# Side-chain replacements in a nanobody against a RelE/ParE family toxin

The target is a type II toxin-antitoxin system RelE/ParE family toxin from Actinomycetes, or possibly one domain of it.

Target sequence: MTYEIVWSDGAIDHLAALNERHPEAAALITAGVYDLAANPRPANASRLGGSDVYRLLLGYYRVLYEVQDKTVTVDVLSVGRSDRAR

Starting nanobody, numbered sequentially along the chain: EVQLVESGGGLVQPGGSLRLSCAASGRTSRFALMAWYRQAPGKGRELVAGIVLFGIIEYADSVKGRFTISRDNAKNTLYLQMNSLRPEDTAVYYCAASTVIAVGDDIFSEDNFDYWGQGTLVTVSS

Predicted complex (target, then binder):
Amino acid sequence: MTYEIVWSDGAIDHLAALNERHPEAAALITAGVYDLAANPRPANASRLGGSDVYRLLLGYYRVLYEVQDKTVTVDVLSVGRSDRAR
Amino acid sequence: EVQLVESGGGLVQPGGSLRLSCAASGRTSRFALMAWYRQAPGKGRELVAGIVLFGIIEYADSVKGRFTISRDNAKNTLYLQMNSLRPEDTAVYYCAASTVIAVGDDIFSEDNFDYWGQGTLVTVSS
């Protein structure tokens, strides 16, 4: 089963800003999120609270996303550094 | 409602250059998947170049090294820089976009794009 990936406007803006200064990091994040299509709950992701929101760790960065099993969709919510605000 | 508007087409001599633009009209979502397609008279529509976000880029073999796809997130605009143009590049060029990435063997299948522009004509002729 392959999930479709939907990027929010905010997540795209975060990635665009990162791409300007660190294109290699933007490429890493793009590839890591791409892999969620085949496995939306990989070992480097953790569930946040009692929700369907997950935190994917990619080096110094993290991606917040939501898994919608009913629509077979991953919603990418934000991109940021993993060492900021717990 | 999203509308894509292409511009920059025109008549150019062989060896010349053109830059195509595709802007989303009105207030619109960002797009995760964008591409340029073209359709020459009497032929099917074909992928010219596609881009996932800002980094995964695919080109048709016939345009590699001559065309460059890029985007400007602040302007919500997709570009195609076309250099070393040939008569065979004559076609109507279409912008396509989607907020959804359907990962698979054919990410740039026409069926994966929800939004299409009306097209801009490029004619390469002496």
């Amino acid at each position: 089963m392959t999930y479709e990936i939907v990027w929010s406007d905010g997540a795209i803006d975060h990635l665009a800003a990162l791409n300007e200064r660190h294109p290699e990091a933007a490429a890493l994040i793009t590839a890591g999120v791409y892999d969620l299509a085949a496995n939306p709950r990989p070992a480097n992701a953790s569930r946040l609270g009692g929700s369907d929101v997950y935190r994917l760790l990619l080096g110094y960065y993290r991606v917040l996303y939501e898994v919608q099993d009913k629509t077979v969709t991953v919603d990418v919510l934000s991109v940021g550094r993993s060492d900021r605000a717990r | 409602e999203v509308q894509l508007v292409e511009s920059g087409g025109g008549l150019v001599q062989p060896g010349g250059s053109l830059r195509l633009s595709c802007a989303a009209s009105g207030r619109t979502s960002r797009f995760a998947l964008m591409a340029w397609y073209r359709q020459a008279p009497g032929k099917g529509r074909e992928l010219v170049a596609g881009i996932v976000l800002f980094g995964i880029i695919e080109y048709a073999d016939s345009v590699k090294g001559r065309f460059t796809i890029s985007r400007d997130n602040a302007k919500n605009t997709l570009y195609l820089q076309m250099n070393s143009l040939r008569p065979e590049d004559t076609a109507v060029y279409y912008c396509a976009a989607s907020t959804v990435i359907a990962v698979g063997d054919d990410i740039f299948s026409e069926d994966n794009f929800d939004y299409w522009g009306q097209g801009t004509l490029v004619t390469v002729s002496s």

Every structure, gain, loss and unchanged result described here is computed rather than measured.

## Round 1: Ile101Arg

Is Ile101Arg, in the binder's CDR3, enhancing, neutral or detrimental for affinity?

It is predicted to be detrimental. Ile101 makes a backbone-to-backbone hydrogen bond with Ile5, on a strand of the target, whereas the arginine variant cannot be placed reliably. Arginine has the same backbone groups, so the difficulty probably lies in fitting a long, charged side chain beside this pairing.

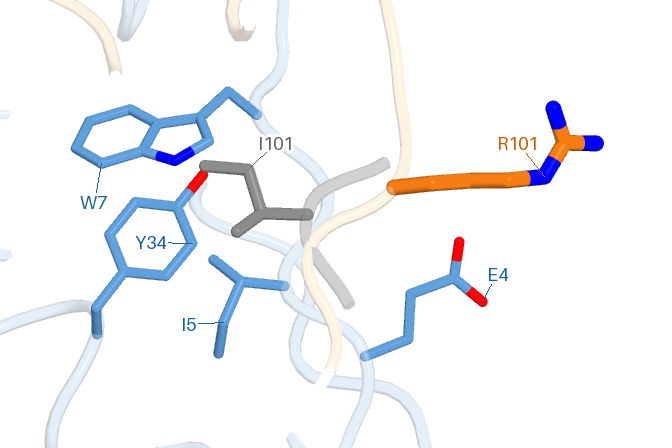
Ile101Arg beside target Glu4, Ile5, Trp7 and Tyr34, with the old side chain in gray, the new one in orange and target residues in blue. In every panel, a dashed line is a polar contact in that particular model; the text goes by what most predictions agree on, which may be fewer bonds.

## Round 2: Leu53Gly

Is there any binding benefit from Leu53Gly in CDR2?

None: it is a large predicted liability. Leu53 rests against the target's Trp7, Leu15 and Thr30, and with glycine no dependable bound arrangement emerges. Removing the side chain likely leaves this largely hydrophobic patch unfilled and may also loosen the loop.

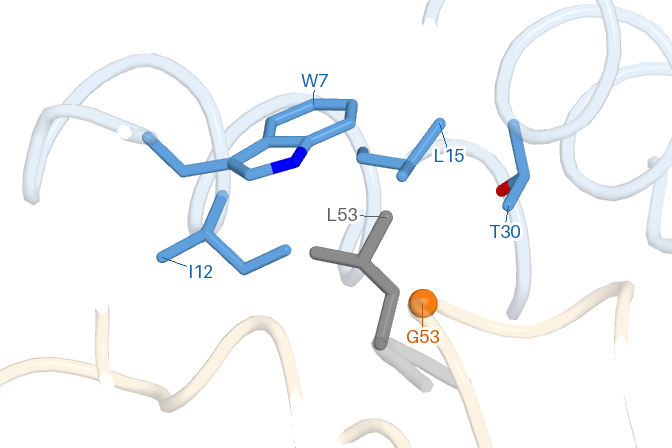
Leu53Gly with target Trp7, Ile12, Leu15 and Thr30.

## Round 3: Val100Thr

How would you characterise the impact of Val100Thr, in CDR3, on the bound state?

The modelled bound state is destabilised. Val100 lies against Glu4 and Val6 on the target strand, while the threonine variant's placement is uncertain. Threonine keeps roughly valine's shape but trades a methyl for a hydroxyl, which suggests that nonpolar character matters here.

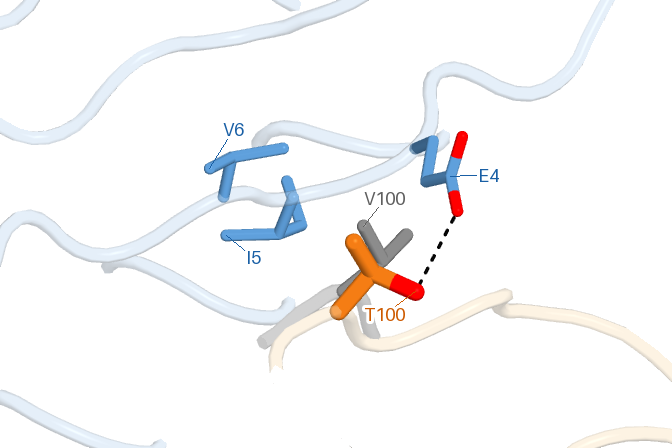
Val100Thr with target Glu4, Ile5 and Val6.

## Round 4: Ser29Pro

Does Ser29Pro, in CDR1, improve complementarity with the target?

No, predicted binding is about the same. Serine only grazes the target's Asp9, and so does proline. This peripheral position seems to tolerate a restricted backbone without profiting from it, and the starting nanobody remains the best design so far.

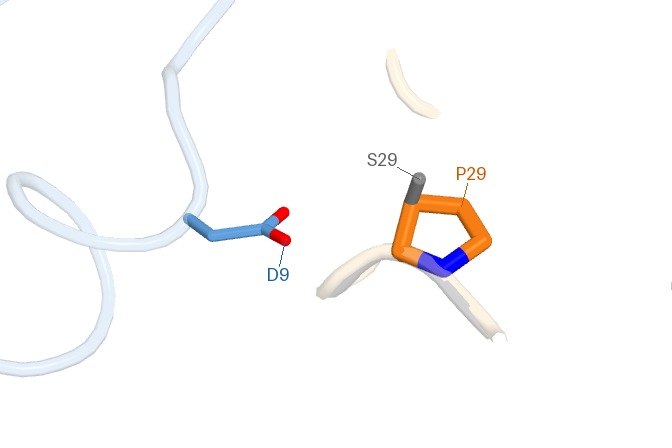
Ser29Pro with target Asp9.

## Round 5: Ile107Pro

Is the variant with Ile107Pro in CDR3 going to bind the target worse?

No, it is predicted to bind better, and it becomes the best design so far. Proline sits against the target's Tyr34, as isoleucine does, but now the binder's Val52 and Ile101 also meet that tyrosine. Proline's ring limits backbone motion, so it may hold CDR3 in a shape that gathers nonpolar side chains around the aromatic ring.

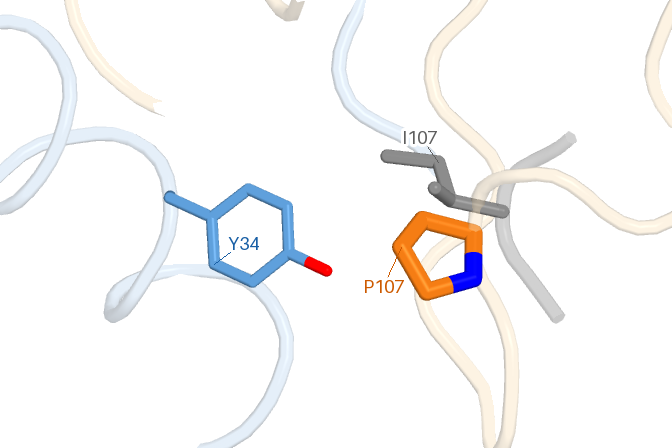
Ile107Pro with target Tyr34.

## Round 6: Arg30Tyr

How would you classify the effect of Arg30Tyr, in CDR1, on affinity: enhancing, neutral or detrimental?

The computed effect is detrimental. Arg30 forms a salt bridge with the target's Asp13, makes a backbone hydrogen bond to Asp9, and leans on Asp9 and Ile12. Tyrosine touches Ile12 and Ala16 but keeps neither polar link.

Elsewhere, binder Leu53 loses target Ile12, and the framework's Asn73 loses both its hydrogen bond to Asp13 and its contact with Ala16. A new salt bridge from binder Arg27 to target Asp9 apparently cannot compensate.

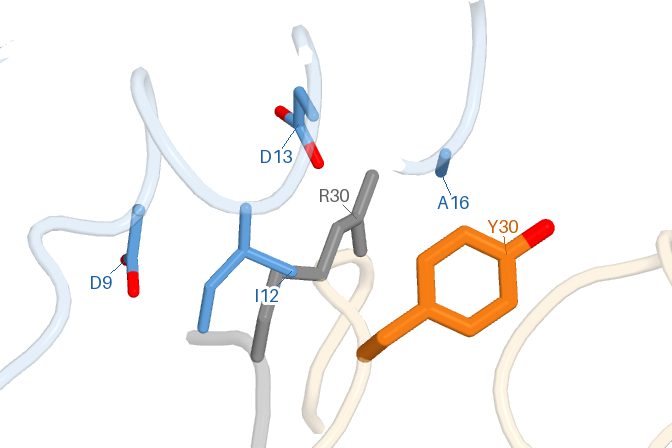
Arg30Tyr with target Asp9, Ile12, Asp13 and Ala16.

## Round 7: Leu53Gln

Does Leu53Gln, in CDR2, bring any binding benefit?

No, predicted binding is far worse. In the best design so far, Leu53 nestles among target Trp7, Ile12, Leu15 and Thr30, but glutamine yields no trustworthy complex. Since glutamine offers similar bulk and still fares badly, as glycine does, the site seems to need a side chain that is hydrophobic as well as space-filling.

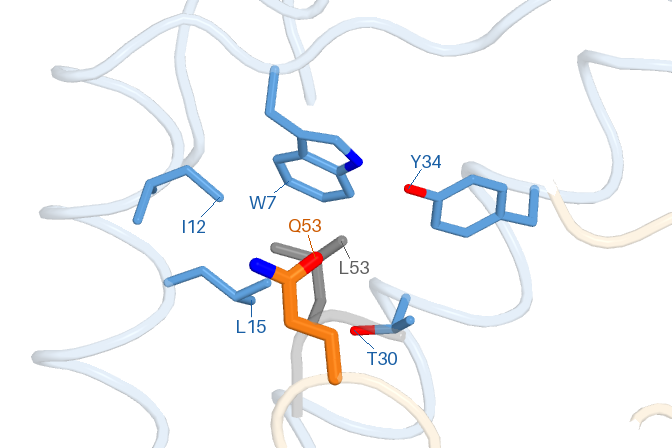
Leu53Gln with target Trp7, Ile12, Leu15, Thr30 and Tyr34.

## Round 8: Gly55Leu

What does Gly55Leu, in CDR2, do to the bound state?

It is predicted to destabilise it. Gly55 only brushes the target's Ala27 and Thr30, while leucine presses against both and against Ala26. However, binder Leu53 loses target Thr30, and binder Phe54 loses target Asn19. The added bulk may win its own contacts by pushing its neighbours out of place.

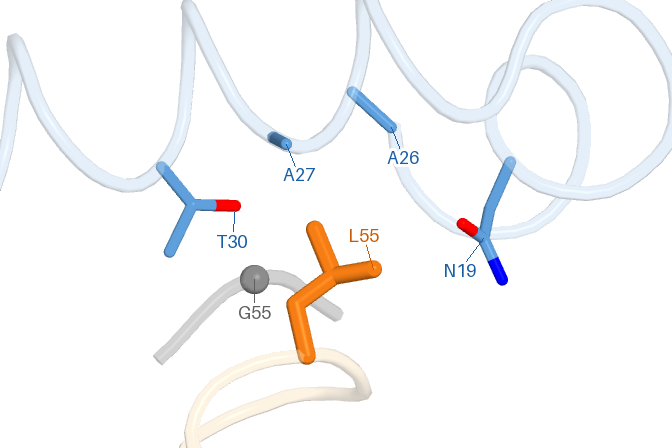
Gly55Leu with target Asn19, Ala26, Ala27 and Thr30.

## Round 9: Val103Thr

Does Val103Thr, in CDR3, improve the fit at the interface?

No, computed binding worsens. Threonine keeps valine's contacts with target Tyr34 and Ala37 and adds a hydrogen bond to the backbone of target Tyr3, while binder Val52 loses touch with Tyr34. A hydroxyl gives up favourable contacts with water on entering an interface, and the new bond may not repay both that cost and the lost packing.

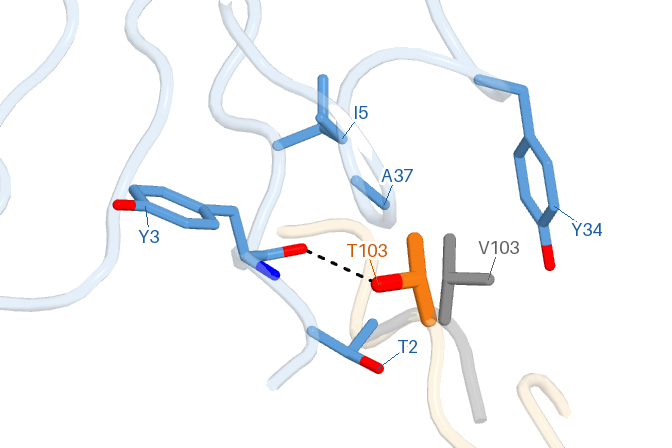
Val103Thr with target Thr2, Tyr3, Ile5, Tyr34 and Ala37.

## Round 10: Val103Ile

Will the Val103Ile variant bind the target worse?

Yes, far worse in the prediction. Isoleucine retains the contacts with target Tyr34 and Ala37 and also reaches Ile5, so the contacts alone do not explain the drop. One possibility is that the extra carbon crowds a tight site. Taken with the threonine result, this suggests that both valine's size and its nonpolar surface suit the position.

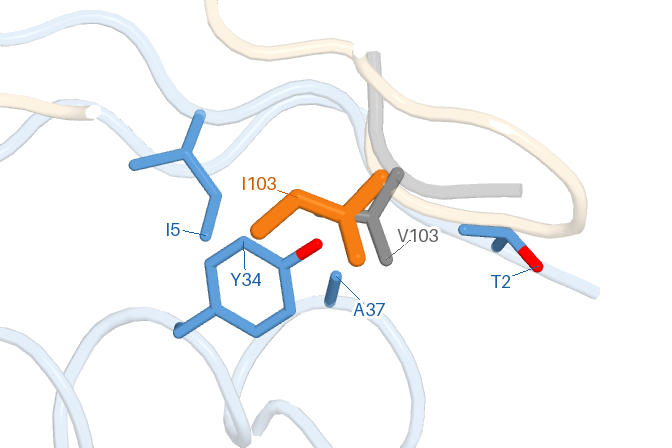
Val103Ile with target Thr2, Ile5, Tyr34 and Ala37.

## Round 11: Ala102Arg

Would you class Ala102Arg, in CDR3, as enhancing, neutral or detrimental for affinity?

It is predicted to be enhancing, and Arg102 joins Pro107 in the best design so far. Alanine scarcely reaches the target's Glu4, whereas arginine lies along it and forms a salt bridge. Its length and positive charge plausibly account for the gain. The contrast with arginine at binder position 101 may reflect how adjacent side chains in an extended segment point in opposite directions.

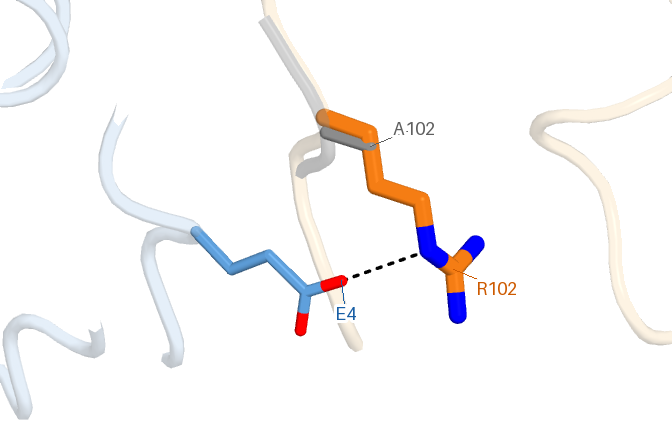
Ala102Arg with target Glu4.

## Round 12: Asp106Gly

Is any binding benefit to be had from Asp106Gly in CDR3?

Yes, there is a predicted benefit, and Gly106 is carried forward with Arg102 and Pro107. Aspartate has no consistent contact with the target, and glycine only skims its Tyr34, so direct contacts explain little. Glycine may allow a more comfortable turn before Pro107, or removing the negative charge may help.

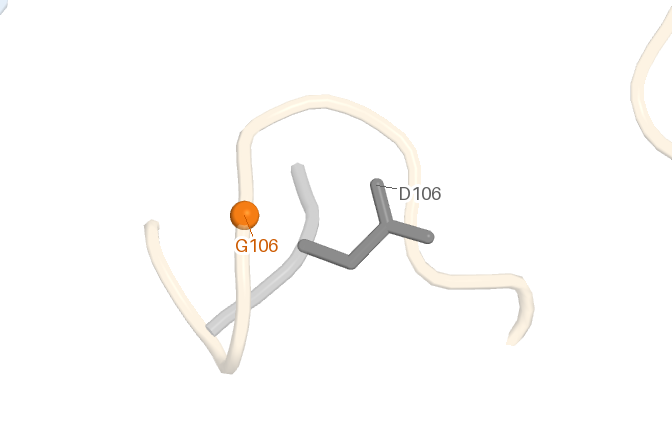
Asp106Gly, with no target residue near enough to be drawn.

## Round 13: Gly55Thr

How is the bound state affected by Gly55Thr in CDR2?

Its predicted stability is essentially unaltered, so Gly55 stays. In place of glycine's faint contacts, threonine rests on target Ala26 and Ala27 and hydrogen-bonds to Thr30, while binder Phe54 gains contact with target Ile12. Threonine seems easier to accommodate than the larger leucine, but the added contacts bring no clear advantage.

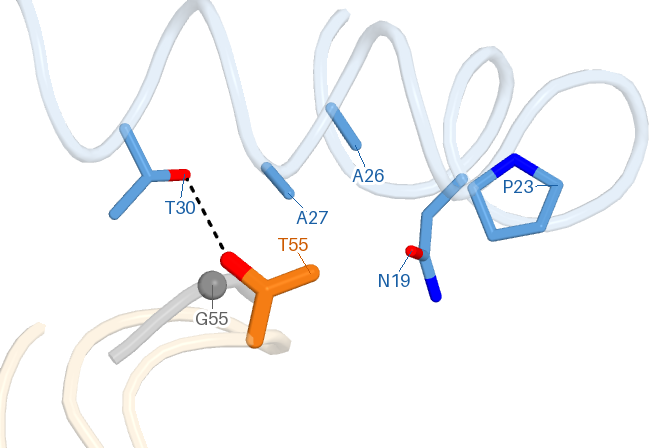
Gly55Thr with target Asn19, Pro23, Ala26, Ala27 and Thr30.

## Round 14: Val52Thr

Does Val52Thr, in CDR2, make the binder more complementary to the target?

No, modelled binding worsens greatly. In the best design so far, Val52 sits against the target's Thr30, but the threonine variant has no reliably defined position on the target. As at binder positions 100 and 103, a hydroxyl is a poor substitute for valine's methyl. It may disturb either the interface or the packing that shapes CDR2.

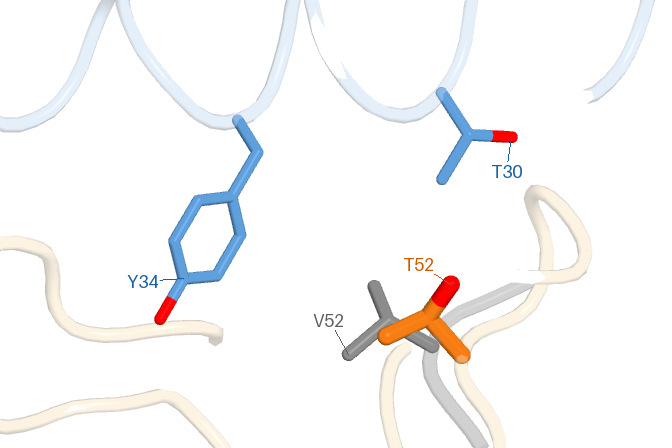
Val52Thr, with the variant laid onto the earlier design's pose, beside target Thr30 and Tyr34.

## Round 15: Arg30Asn

Is the variant with Arg30Asn in CDR1 going to bind worse?

Yes, it is expected to bind far worse. Asparagine preserves the backbone hydrogen bond to target Asp9 and the contact with Ile12. However, it no longer packs against Asp9, and a hydrogen bond replaces the salt bridge to Asp13. With tyrosine also falling short, arginine's combination of charge and reach appears to matter.

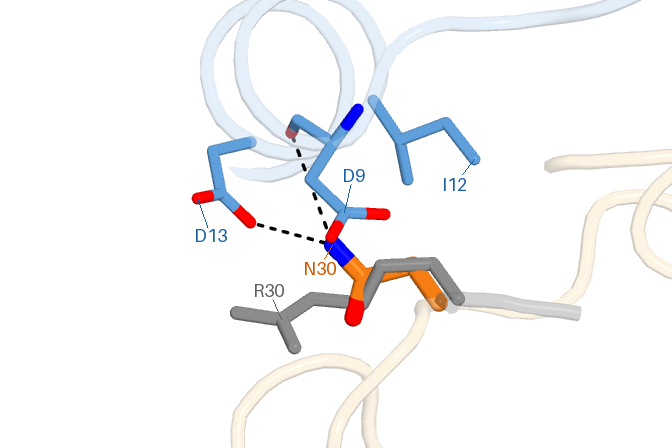
Arg30Asn with target Asp9, Ile12 and Asp13.

## Round 16: Phe54Ile

Is the effect of Phe54Ile, in CDR2, on affinity enhancing, neutral or detrimental?

It is predicted to be strongly detrimental. Phe54 covers Leu15, Ala16 and Asn19 on a target helix, while isoleucine reaches only Leu15 and Asn19. Binder Arg30 also stops packing against target Asp9, and binder Asn73 loses its links to Asp13 and Ala16. The broad aromatic ring may therefore help seat neighbouring parts of the nanobody along this helix.

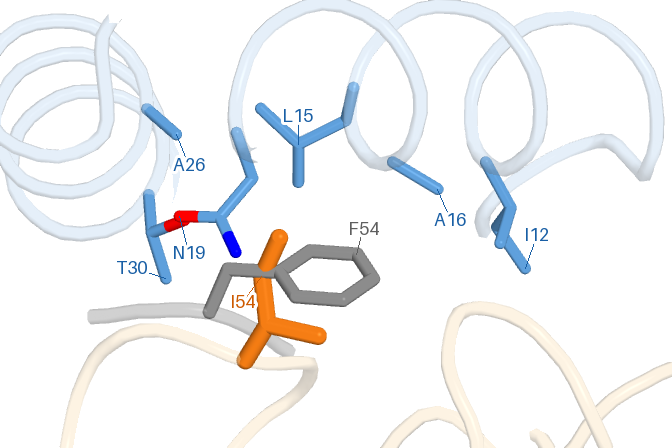
Phe54Ile with target Ile12, Leu15, Ala16, Asn19, Ala26 and Thr30.

## The design with Ala102Arg/Asp106Gly/Ile107Pro

The best design overall carries Ala102Arg/Asp106Gly/Ile107Pro, all in CDR3. It is predicted to bind far better than the starting nanobody, and its interface is modelled with confidence.

Final sequence: EVQLVESGGGLVQPGGSLRLSCAASGRTSRFALMAWYRQAPGKGRELVAGIVLFGIIEYADSVKGRFTISRDNAKNTLYLQMNSLRPEDTAVYYCAASTVIRVGDGPFSEDNFDYWGQGTLVTVSS

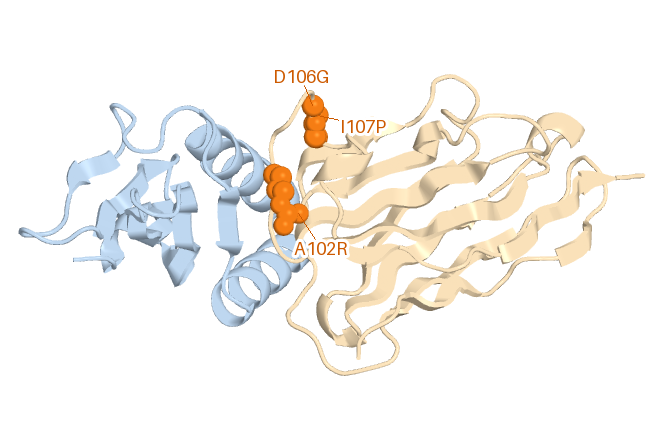
The whole final complex, with the target in pale blue, the binder in pale orange and the Ala102Arg/Asp106Gly/Ile107Pro replacements as orange spheres.

## What this target wants from a binder

The predictions favour a hydrophobic CDR2 against the target's helices. Val52 meets target Thr30, Leu53 fills the patch formed by Trp7, Ile12, Leu15 and Thr30, and aromatic Phe54 covers Leu15, Ala16 and Asn19. Binder Ile56 also contacts target Thr30 and Tyr34, though no replacement tests it.

In CDR3, they favour compact, nonpolar valines at 100 and 103, with Ile101 pairing its backbone with target Ile5. Proline at 107 suits the packing around target Tyr34, and glycine is preferred to aspartate just before it. Long, positive side chains do well where they meet an acidic partner: Arg102 with target Glu4, and Arg30 with target Asp13, which also hydrogen-bonds to binder Asn73.

The predictions argue against polar replacements at binder positions 52, 53, 100 and 103, arginine at 101, and giving up the arginine at 30. They also disfavour smaller side chains at 53 and 54, as well as the extra bulk of leucine at 55 or isoleucine at 103. Above all, they favour preserving the close nonpolar fit and matching the target's charges over simply adding contacts.